Side-chain replacements in an antibody Fv against YtxJ

The target is YtxJ, a redox-active protein of the bacillithiol system, from Acidobacteriota.

Target sequence: MKAQFKEFYEVEKLEELFKASHNKPVVFFKHSMTCPISKNVLREIAEVDSEIWLMVVQDARKVSNAFAEKTGIKHESPQTVVIKDGKPIYNASHYDATASDVESVISEFEAVK

Starting Fv: VH: EVQLVESGGGLIQPGGSLRLSCAASGLTYDDYFDSWVRQAPGKGLEWVSVIYNSGRTGYADSVKGRFTISRDNSKNTLYLQMNSLRAEDTAVYYCARTDDDGASWGQGTLVTVSS VL: DIQMTQSPSSLSASVGDRVTITCQASQDIFSNLNWYQQKPGKAPKLLIYDASYLQTGVPSRFSGSGSGTDFTFTISSLQPEDIATYYCQQSDVDHSTFGQGTRLEIK

Co-folded model of the target and the binder:
């Protein structure tokens, strides 16, 4: 596991992370503990060498809803979203997300900067 | 709250076919997946099949090739097509929906496979 | 195929007793383990998901623990309404297995 998962629960932290996305890509993952697909994809995403900001839906419903409202991205579990400059640059649900795709997106936008 | 109601059970001869329906009503807030679980009289629970929003499916080995799970999202209805029925398929069949908040179950429909 | 073995098959206990039921998987299933309650003639009811998380509306006297292959379900103080059969369930994406069940009765 290369990922550094960081759980958060508050909308204030979400706003901070979106502001921080102007410096470098910020990776978000929505996880559901009732979903076998979400558990499998979490293990796949754990191979990304990055901080990953984790919204466990069962514990973080309010911020998960705020994320969907702020981005306009329909909530799904699991869901992987990369934010840069306050905007989604990668969005994949379920098995559409892979560690290699996420790493490619991070590298692409960090190389430009 | 999601309510689930199964229908389509009954008495059928071996080799016959039945289609079970599971009508869902109420609000499902999040991503979900639907399952069929059966229980032979006096026996334990046996998982039968699953369908995810992506259309991905899974089947127990005992029913693979004979049963087909499907869903009609416009009717919010889950189906189980059961072909080549055998006596060991006799059971109460439950549908279940699992979402981020947990699982909801129907009350079941009885399928009896007997000569 | 993952086999789930529950122990005991049946259990008698008095109101107020601590009740423990175990479930063993034939291979590592991490925390992918649910616990269900079923009363006669009724559909199963989810109590615990992901080994230890309580379903909304389930009383706090119910709890679960374990990971890997060995899992435990506990009722801290048995109530009359807890008389039921209890099942563990492992769930993989494409396949799931229930334990054989534990029937709980009042002495």
């Amino acid at each position: 596991m290369k990922a550094q998962f960081k759980e958060f629960y508050e909308v204030e932290k979400l706003e901070e992370l979106f502001k921080a996305s102007h410096n470098k890509p910020v990776v978000f993952f929505k996880h559901s503990m009732t979903c076998p697909i979400s558990k499998n994809v979490l293990r796949e995403i754990a191979e990304v060498d990055s901080e990953i900001w984790l919204m466990v839906v069962q514990d973080a419903r309010k911020v998960s809803n705020a994320f969907a409202e702020k981005t306009g991205i329909k909530h799904e579990s699991p869901q992987t979203v990369v934010i840069k400059d306050g905007k989604p640059i990668y969005n994949a649900s379920h098995y559409d997300a892979t560690a290699s795709d996420v790493e490619s997106v991070i590298s692409e936008f960090e190389a430009v900067k | 709250e999601v309510q689930l109601v199964e229908s389509g059970g009954g008495l059928i001869q071996p080799g016959g076919s039945l289609r079970l329906s599971c009508a869902a009503s109420g609000l499902t807030y999040d991503d979900y997946f639907d399952s069929w679980v059966r229980q032979a009289p006096g026996k334990g629970l046996e998982w039968v099949s699953v369908i995810y929003n992506s259309g991905r499916t899974g089947y127990a080995d005992s029913v693979k090739g004979r049963f087909t799970i499907s869903r009609d999202n416009s009717k919010n209805t889950l189906y189980l097509q059961m072909n080549s029925l055998r006596a060991e398929d006799t059971a109460v069949y439950y549908c279940a929906r699992t979402d981020d908040d947990g699982a909801s179950w129907g009350q079941g429909t009885l399928v009896t496979v007997s000569s | 195929d993952i086999q789930m073995t529950q122990s005991p098959s049946s259990l008698s206990a008095s109101v107020g007793d601590r009740v423990t039921i175990t479930c063993q998987a034939s291979q590592d299933i991490f925390s992918n383990l649910n616990w269900y309650q079923q009363k006669p003639g009724k559909a199963p009811k989810l109590l615990i998901y992901d080994a230890s998380y309580l379903q909304t509306g389930v009383p706090s006297r119910f709890s679960g623990s374990g990971s890997g292959t060995d899992f435990t379900f506990t009722i801290s103080s048995l109530q009359p309404e807890d008389i039921a059969t209890y099942y563990c369930q492992q769930s993989d994406v494409d396949h799931s297995t229930f334990g054989q069940g534990t029937r709980l009765e009042i002495k």

The site includes the target's stretch from S32 to R43, which runs from a loop into a helix, along with V56 to R61 and the loop residues K74 to S77, H94 and Y95. Binder residues are marked VH or VL, and unmarked residues are the target's. Numbering is sequential along each chain and follows no antibody scheme.

All structures and binding changes here are computed predictions, with nothing measured in the lab. Each variant makes one replacement in the template, the best design so far.

Q: VL Y53, in CDR-L2, rests against M33. Does VL Y53→R compromise binding relative to the template?

A: No, it is a predicted improvement, and it becomes the template. Arginine keeps the M33 contact and adds a salt bridge to D59, which probably explains the gain.

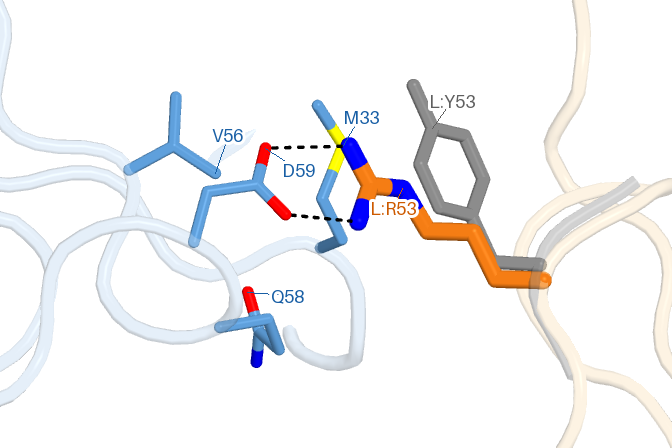
VL Y53→R near M33, Q58 and D59, with the old side chain gray, the new one orange and target residues blue. These views use one predicted model apiece and draw its polar contacts as dashes; the description keeps to bonds found in a majority of the models.

Q: The framework residue VL Y49 lies against M33, T34 and Q58. How does VL Y49→N fare compared with the template?

A: It is predicted to fare far worse and is dropped. Asparagine hydrogen-bonds to the M33 backbone, apparently a poor exchange for the ring's broad packing.

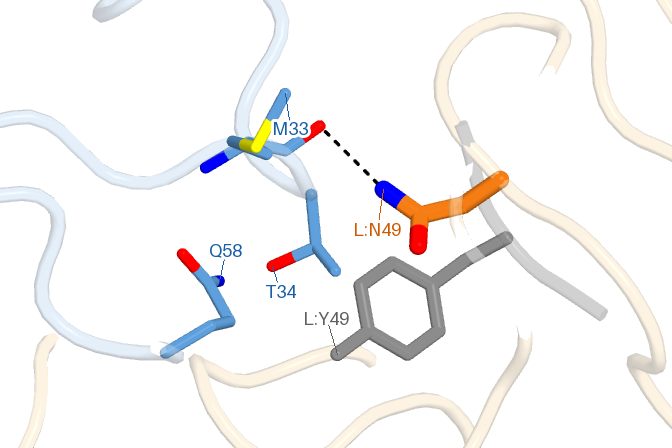
VL Y49→N with M33, T34 and Q58.

Q: VH F33, in CDR-H1, packs against P36. What is the binding consequence of VH F33→Q?

A: Predicted binding is enhanced, and the replacement is kept. Glutamine trades the P36 contact for a hydrogen bond to the T34 backbone, suggesting that a polar partner for this loop is worth more than the packing.

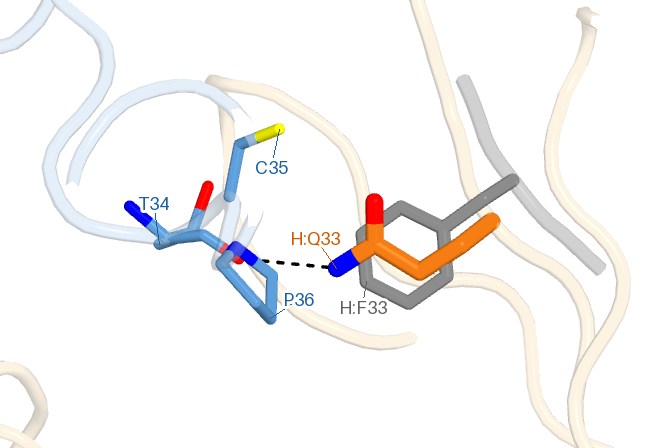
VH F33→Q with T34, C35 and P36.

Q: VL D50, in CDR-L2, touches M33 and forms a salt bridge with K39. Does VL D50→N make the binder less effective?

A: Yes, far less effective in the model, so the template stands. Asparagine still touches M33 and hydrogen-bonds to K39, and VL N32 gains packing against K39. With the shape nearly unchanged, the lost charge is the likely cause.

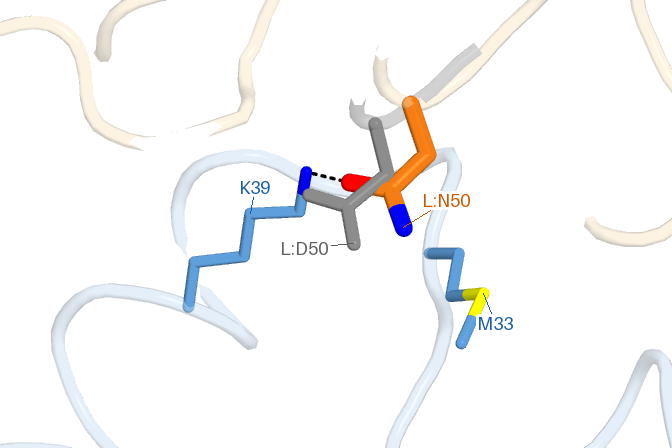
VL D50→N with M33 and K39.

Q: VL D92, in CDR-L3, only grazes P36 and N40. I need a binder at least as good as the template. Does VL D92→E clear that bar?

A: No, it is predicted to fall far short and is set aside. The model cannot place this variant reliably, and the aspartate's faint contacts do not explain why an extra methylene costs so much.

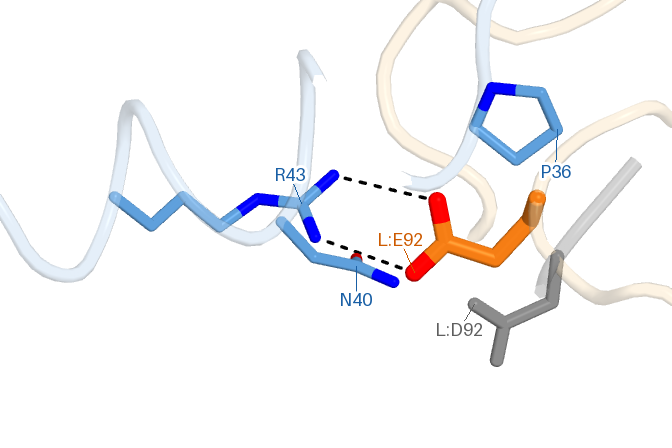
VL D92→E with P36, N40 and R43.

Q: VL N32, in CDR-L1, hydrogen-bonds to K39. Does VL N32→I compromise binding?

A: Yes, it weakens predicted binding, so asparagine stays. Isoleucine packs against K39, but its side chain cannot hydrogen-bond, which may be a drawback beside this charged helix.

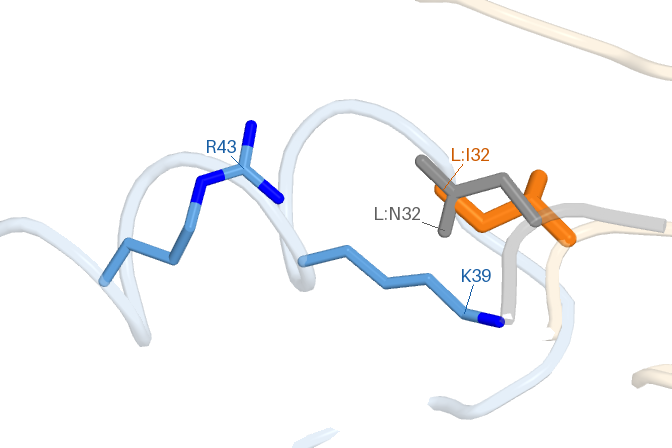
VL N32→I with K39 and R43.

Q: VH Q33 hydrogen-bonds to the T34 backbone. How does VH Q33→Y fare against the target?

A: It fares about equally in the prediction, and glutamine remains. Tyrosine also bonds to that backbone, and it touches P36 as phenylalanine did. The hydrogen bond thus seems to be what matters, with the ring adding little.

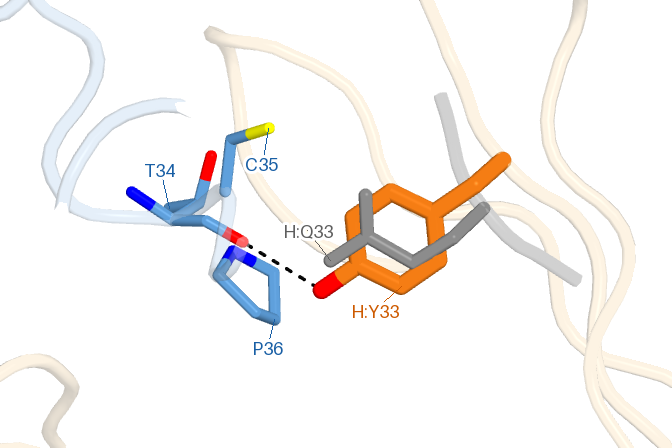
VH Q33→Y with T34, C35 and P36.

Q: VH Y52, in CDR-H2, sits against I37. What does VH Y52→T mean for binding?

A: Computed binding is greatly reduced, and tyrosine is retained. Threonine makes no lasting target contact, and VH Q33 loses its bond to T34. The large ring probably both covers I37 and helps hold its neighbour in position.

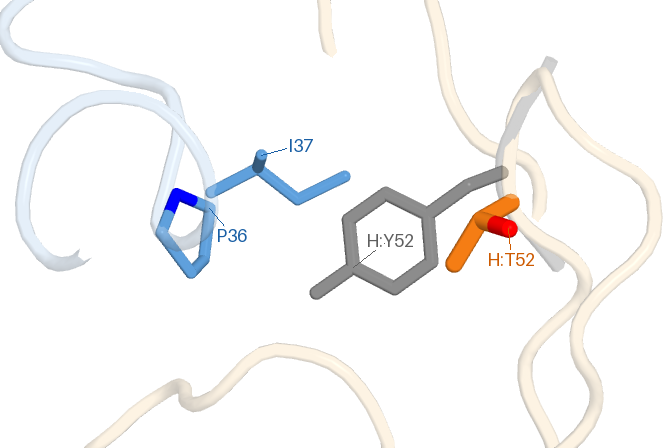
VH Y52→T with P36 and I37.

Q: VH D31, in CDR-H1, hydrogen-bonds to H94 and the S77 backbone while lying against the like-charged E76. Does VH D31→W render the binder less effective?

A: Yes, it is predicted to be far less effective and is discarded. No dependable bound arrangement emerges. Added bulk and the loss of aspartate's hydrogen bonds may outweigh any relief from charge repulsion.

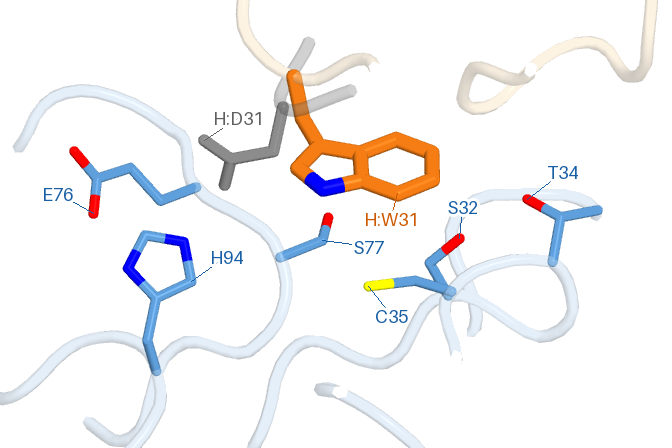
VH D31→W with E76, S77 and H94.

Q: VH D100, in CDR-H3, hydrogen-bonds to S32, touches V57 and makes a backbone hydrogen bond with Q58. Does VH D100→E clear the bar set by the template?

A: Yes, it surpasses it in the prediction and becomes the template. Glutamate gives up S32 but keeps V57 and Q58. It packs against R61 and H75, forms a salt bridge with R61, and hydrogen-bonds to H75 and S77. Nearby, VH Y29 gains contact with R61, and VH D30 shifts its salt bridge from R61 to K74. The longer side chain probably brings the carboxylate within reach of this polar cluster.

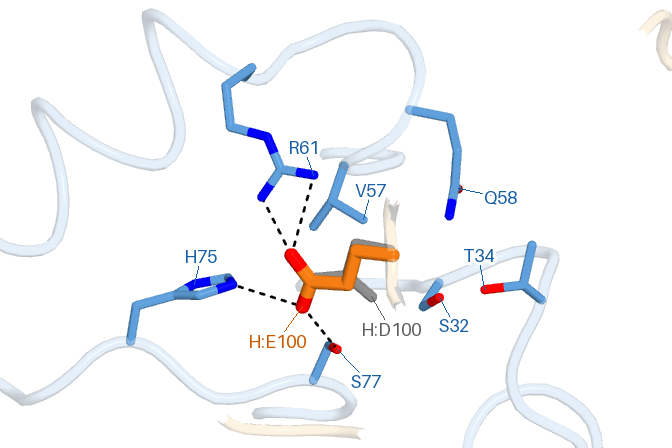
VH D100→E with S32, V57, Q58, R61, H75 and S77.

Q: VH E100 pairs with R61 and also contacts V57, Q58, H75 and S77. Does VH E100→N compromise binding?

A: Yes, severely according to the model, so glutamate stays. The variant has no trustworthy docked structure. Being shorter and neutral, asparagine presumably lacks both the reach and the charge for the R61 salt bridge.

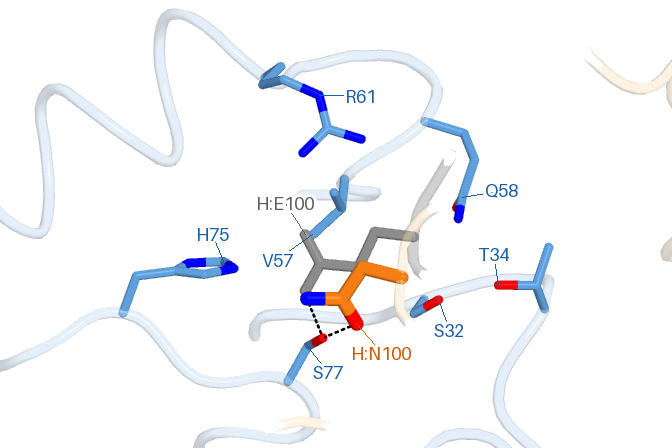
VH E100→N with V57, Q58, R61, H75 and S77.

Q: VL D50 still touches M33 and pairs with K39. How does VL D50→L compare with the template?

A: It is predicted to fare far worse and is not kept. Its placement on the target is uncertain. Leucine might suit M33, but like asparagine it offers K39 no negative charge, which again points to the salt bridge.

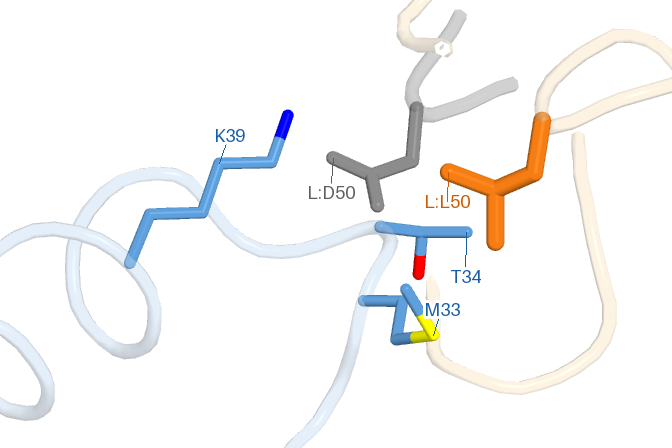
VL D50→L with M33, T34 and K39.

Q: In the present template, VL N32 only brushes K39 and R43. What is the binding consequence of VL N32→R?

A: Predicted binding is essentially unaltered, and the template stands. Arginine packs against K39 and hydrogen-bonds to N40, but repulsion from nearby R43 may cancel the benefit. Together with the isoleucine result, this suggests a preference for polar side chains.

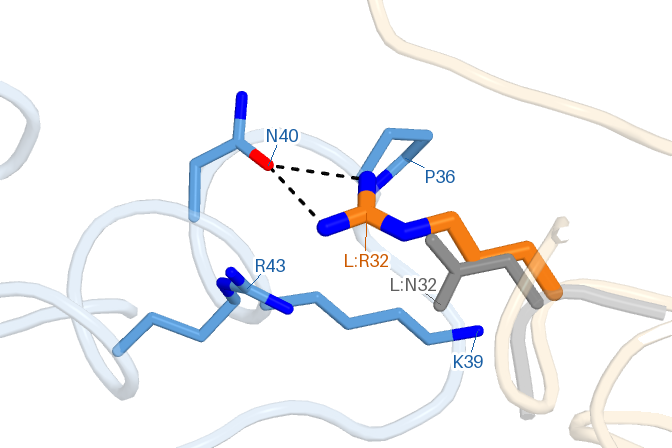
VL N32→R with K39, N40 and R43.

Q: VL Y49 covers M33, T34 and Q58. Does VL Y49→L make the binder less effective?

A: Yes, less effective as modelled, so tyrosine stays. Leucine keeps M33 and T34 but misses Q58. New contacts elsewhere, including VH T98 against T34 and a bond from VL R53 to the Q58 backbone, do not make up the difference. Retaining some packing may be why leucine costs less than asparagine did.

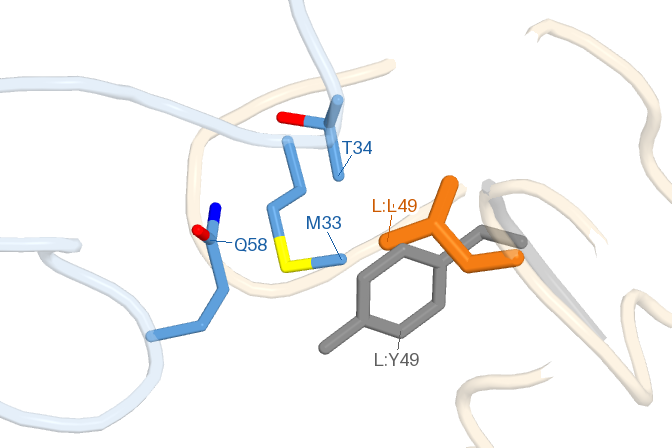
VL Y49→L with M33, T34 and Q58.

Q: VH G102, in CDR-H3, has no persistent contact with the target. Is VH G102→F at least as good as the template?

A: No, it falls far short in the prediction and is dropped. Phenylalanine finds no stable target contact either. VH Y29 loses its hydrogen bond to R61, while VH R56 gains packing against Y95 and VL N32 against K39. The effect looks indirect, perhaps because the loop needs glycine's small size or flexibility.

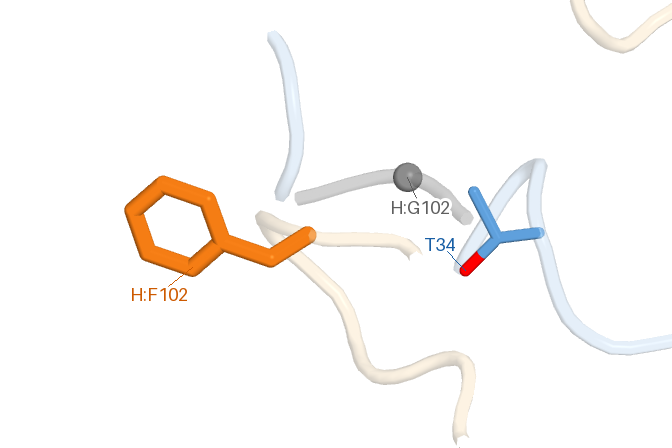
VH G102→F with T34.

Q: VH Y29, in CDR-H1, lies against R61 and hydrogen-bonds to it. Does VH Y29→L compromise binding?

A: Yes, predicted binding drops sharply, and tyrosine is retained. Leucine hardly reaches R61. VH D30 also loses its salt bridge to K74, and VH E100 its packing against R61, so the tyrosine probably supports the surrounding network.

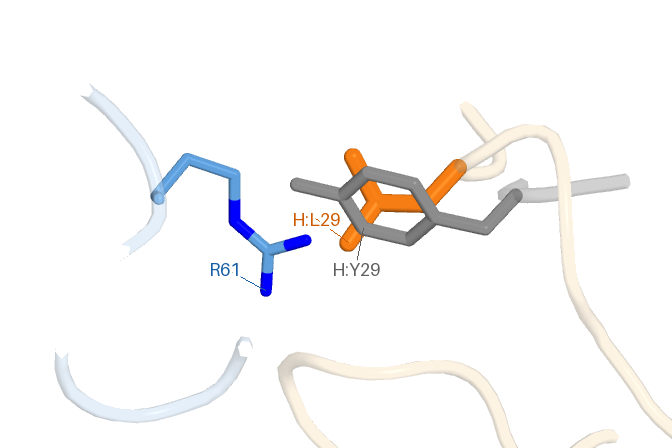
VH Y29→L with R61.

The best design overall carries VL Y53→R, VH F33→Q and VH D100→E. It is predicted to bind far better than the starting Fv, and its interface is modelled with confidence.

Final Fv: VH: EVQLVESGGGLIQPGGSLRLSCAASGLTYDDYQDSWVRQAPGKGLEWVSVIYNSGRTGYADSVKGRFTISRDNSKNTLYLQMNSLRAEDTAVYYCARTDEDGASWGQGTLVTVSS VL: DIQMTQSPSSLSASVGDRVTITCQASQDIFSNLNWYQQKPGKAPKLLIYDASRLQTGVPSRFSGSGSGTDFTFTISSLQPEDIATYYCQQSDVDHSTFGQGTRLEIK

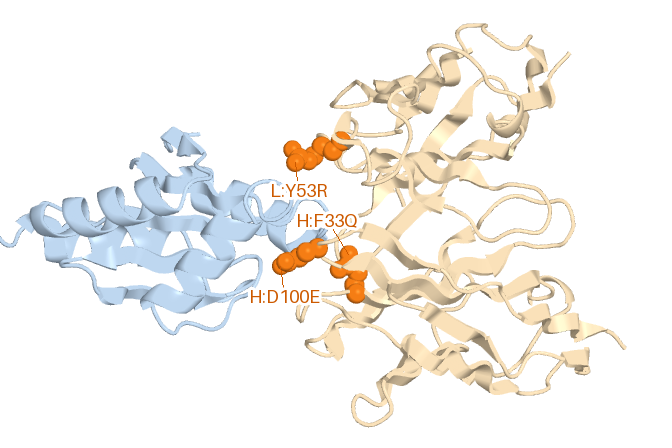
The whole final complex, with the target pale blue, the binder pale orange and side chains that differ from the start as orange spheres.

The predictions favor a binder that meets this target's charges with opposite ones: glutamate at VH 100 for R61, aspartate at VL 50 for K39, and arginine at VL 53 for D59. They favor tyrosines at VH 29, VH 52 and VL 49, lying against R61, I37 and the patch of M33, T34 and Q58, respectively. VH 33 does best with a side chain that can hydrogen-bond to the T34 backbone, such as glutamine or tyrosine, and VL 32 with a polar one.

The predictions argue against neutralizing VL D50 or VH E100, shrinking the tyrosines, or putting bulky aromatics in place of VH D31 or VH G102. They also favor keeping VL D92, which shows that a residue with little target contact is not necessarily free to change.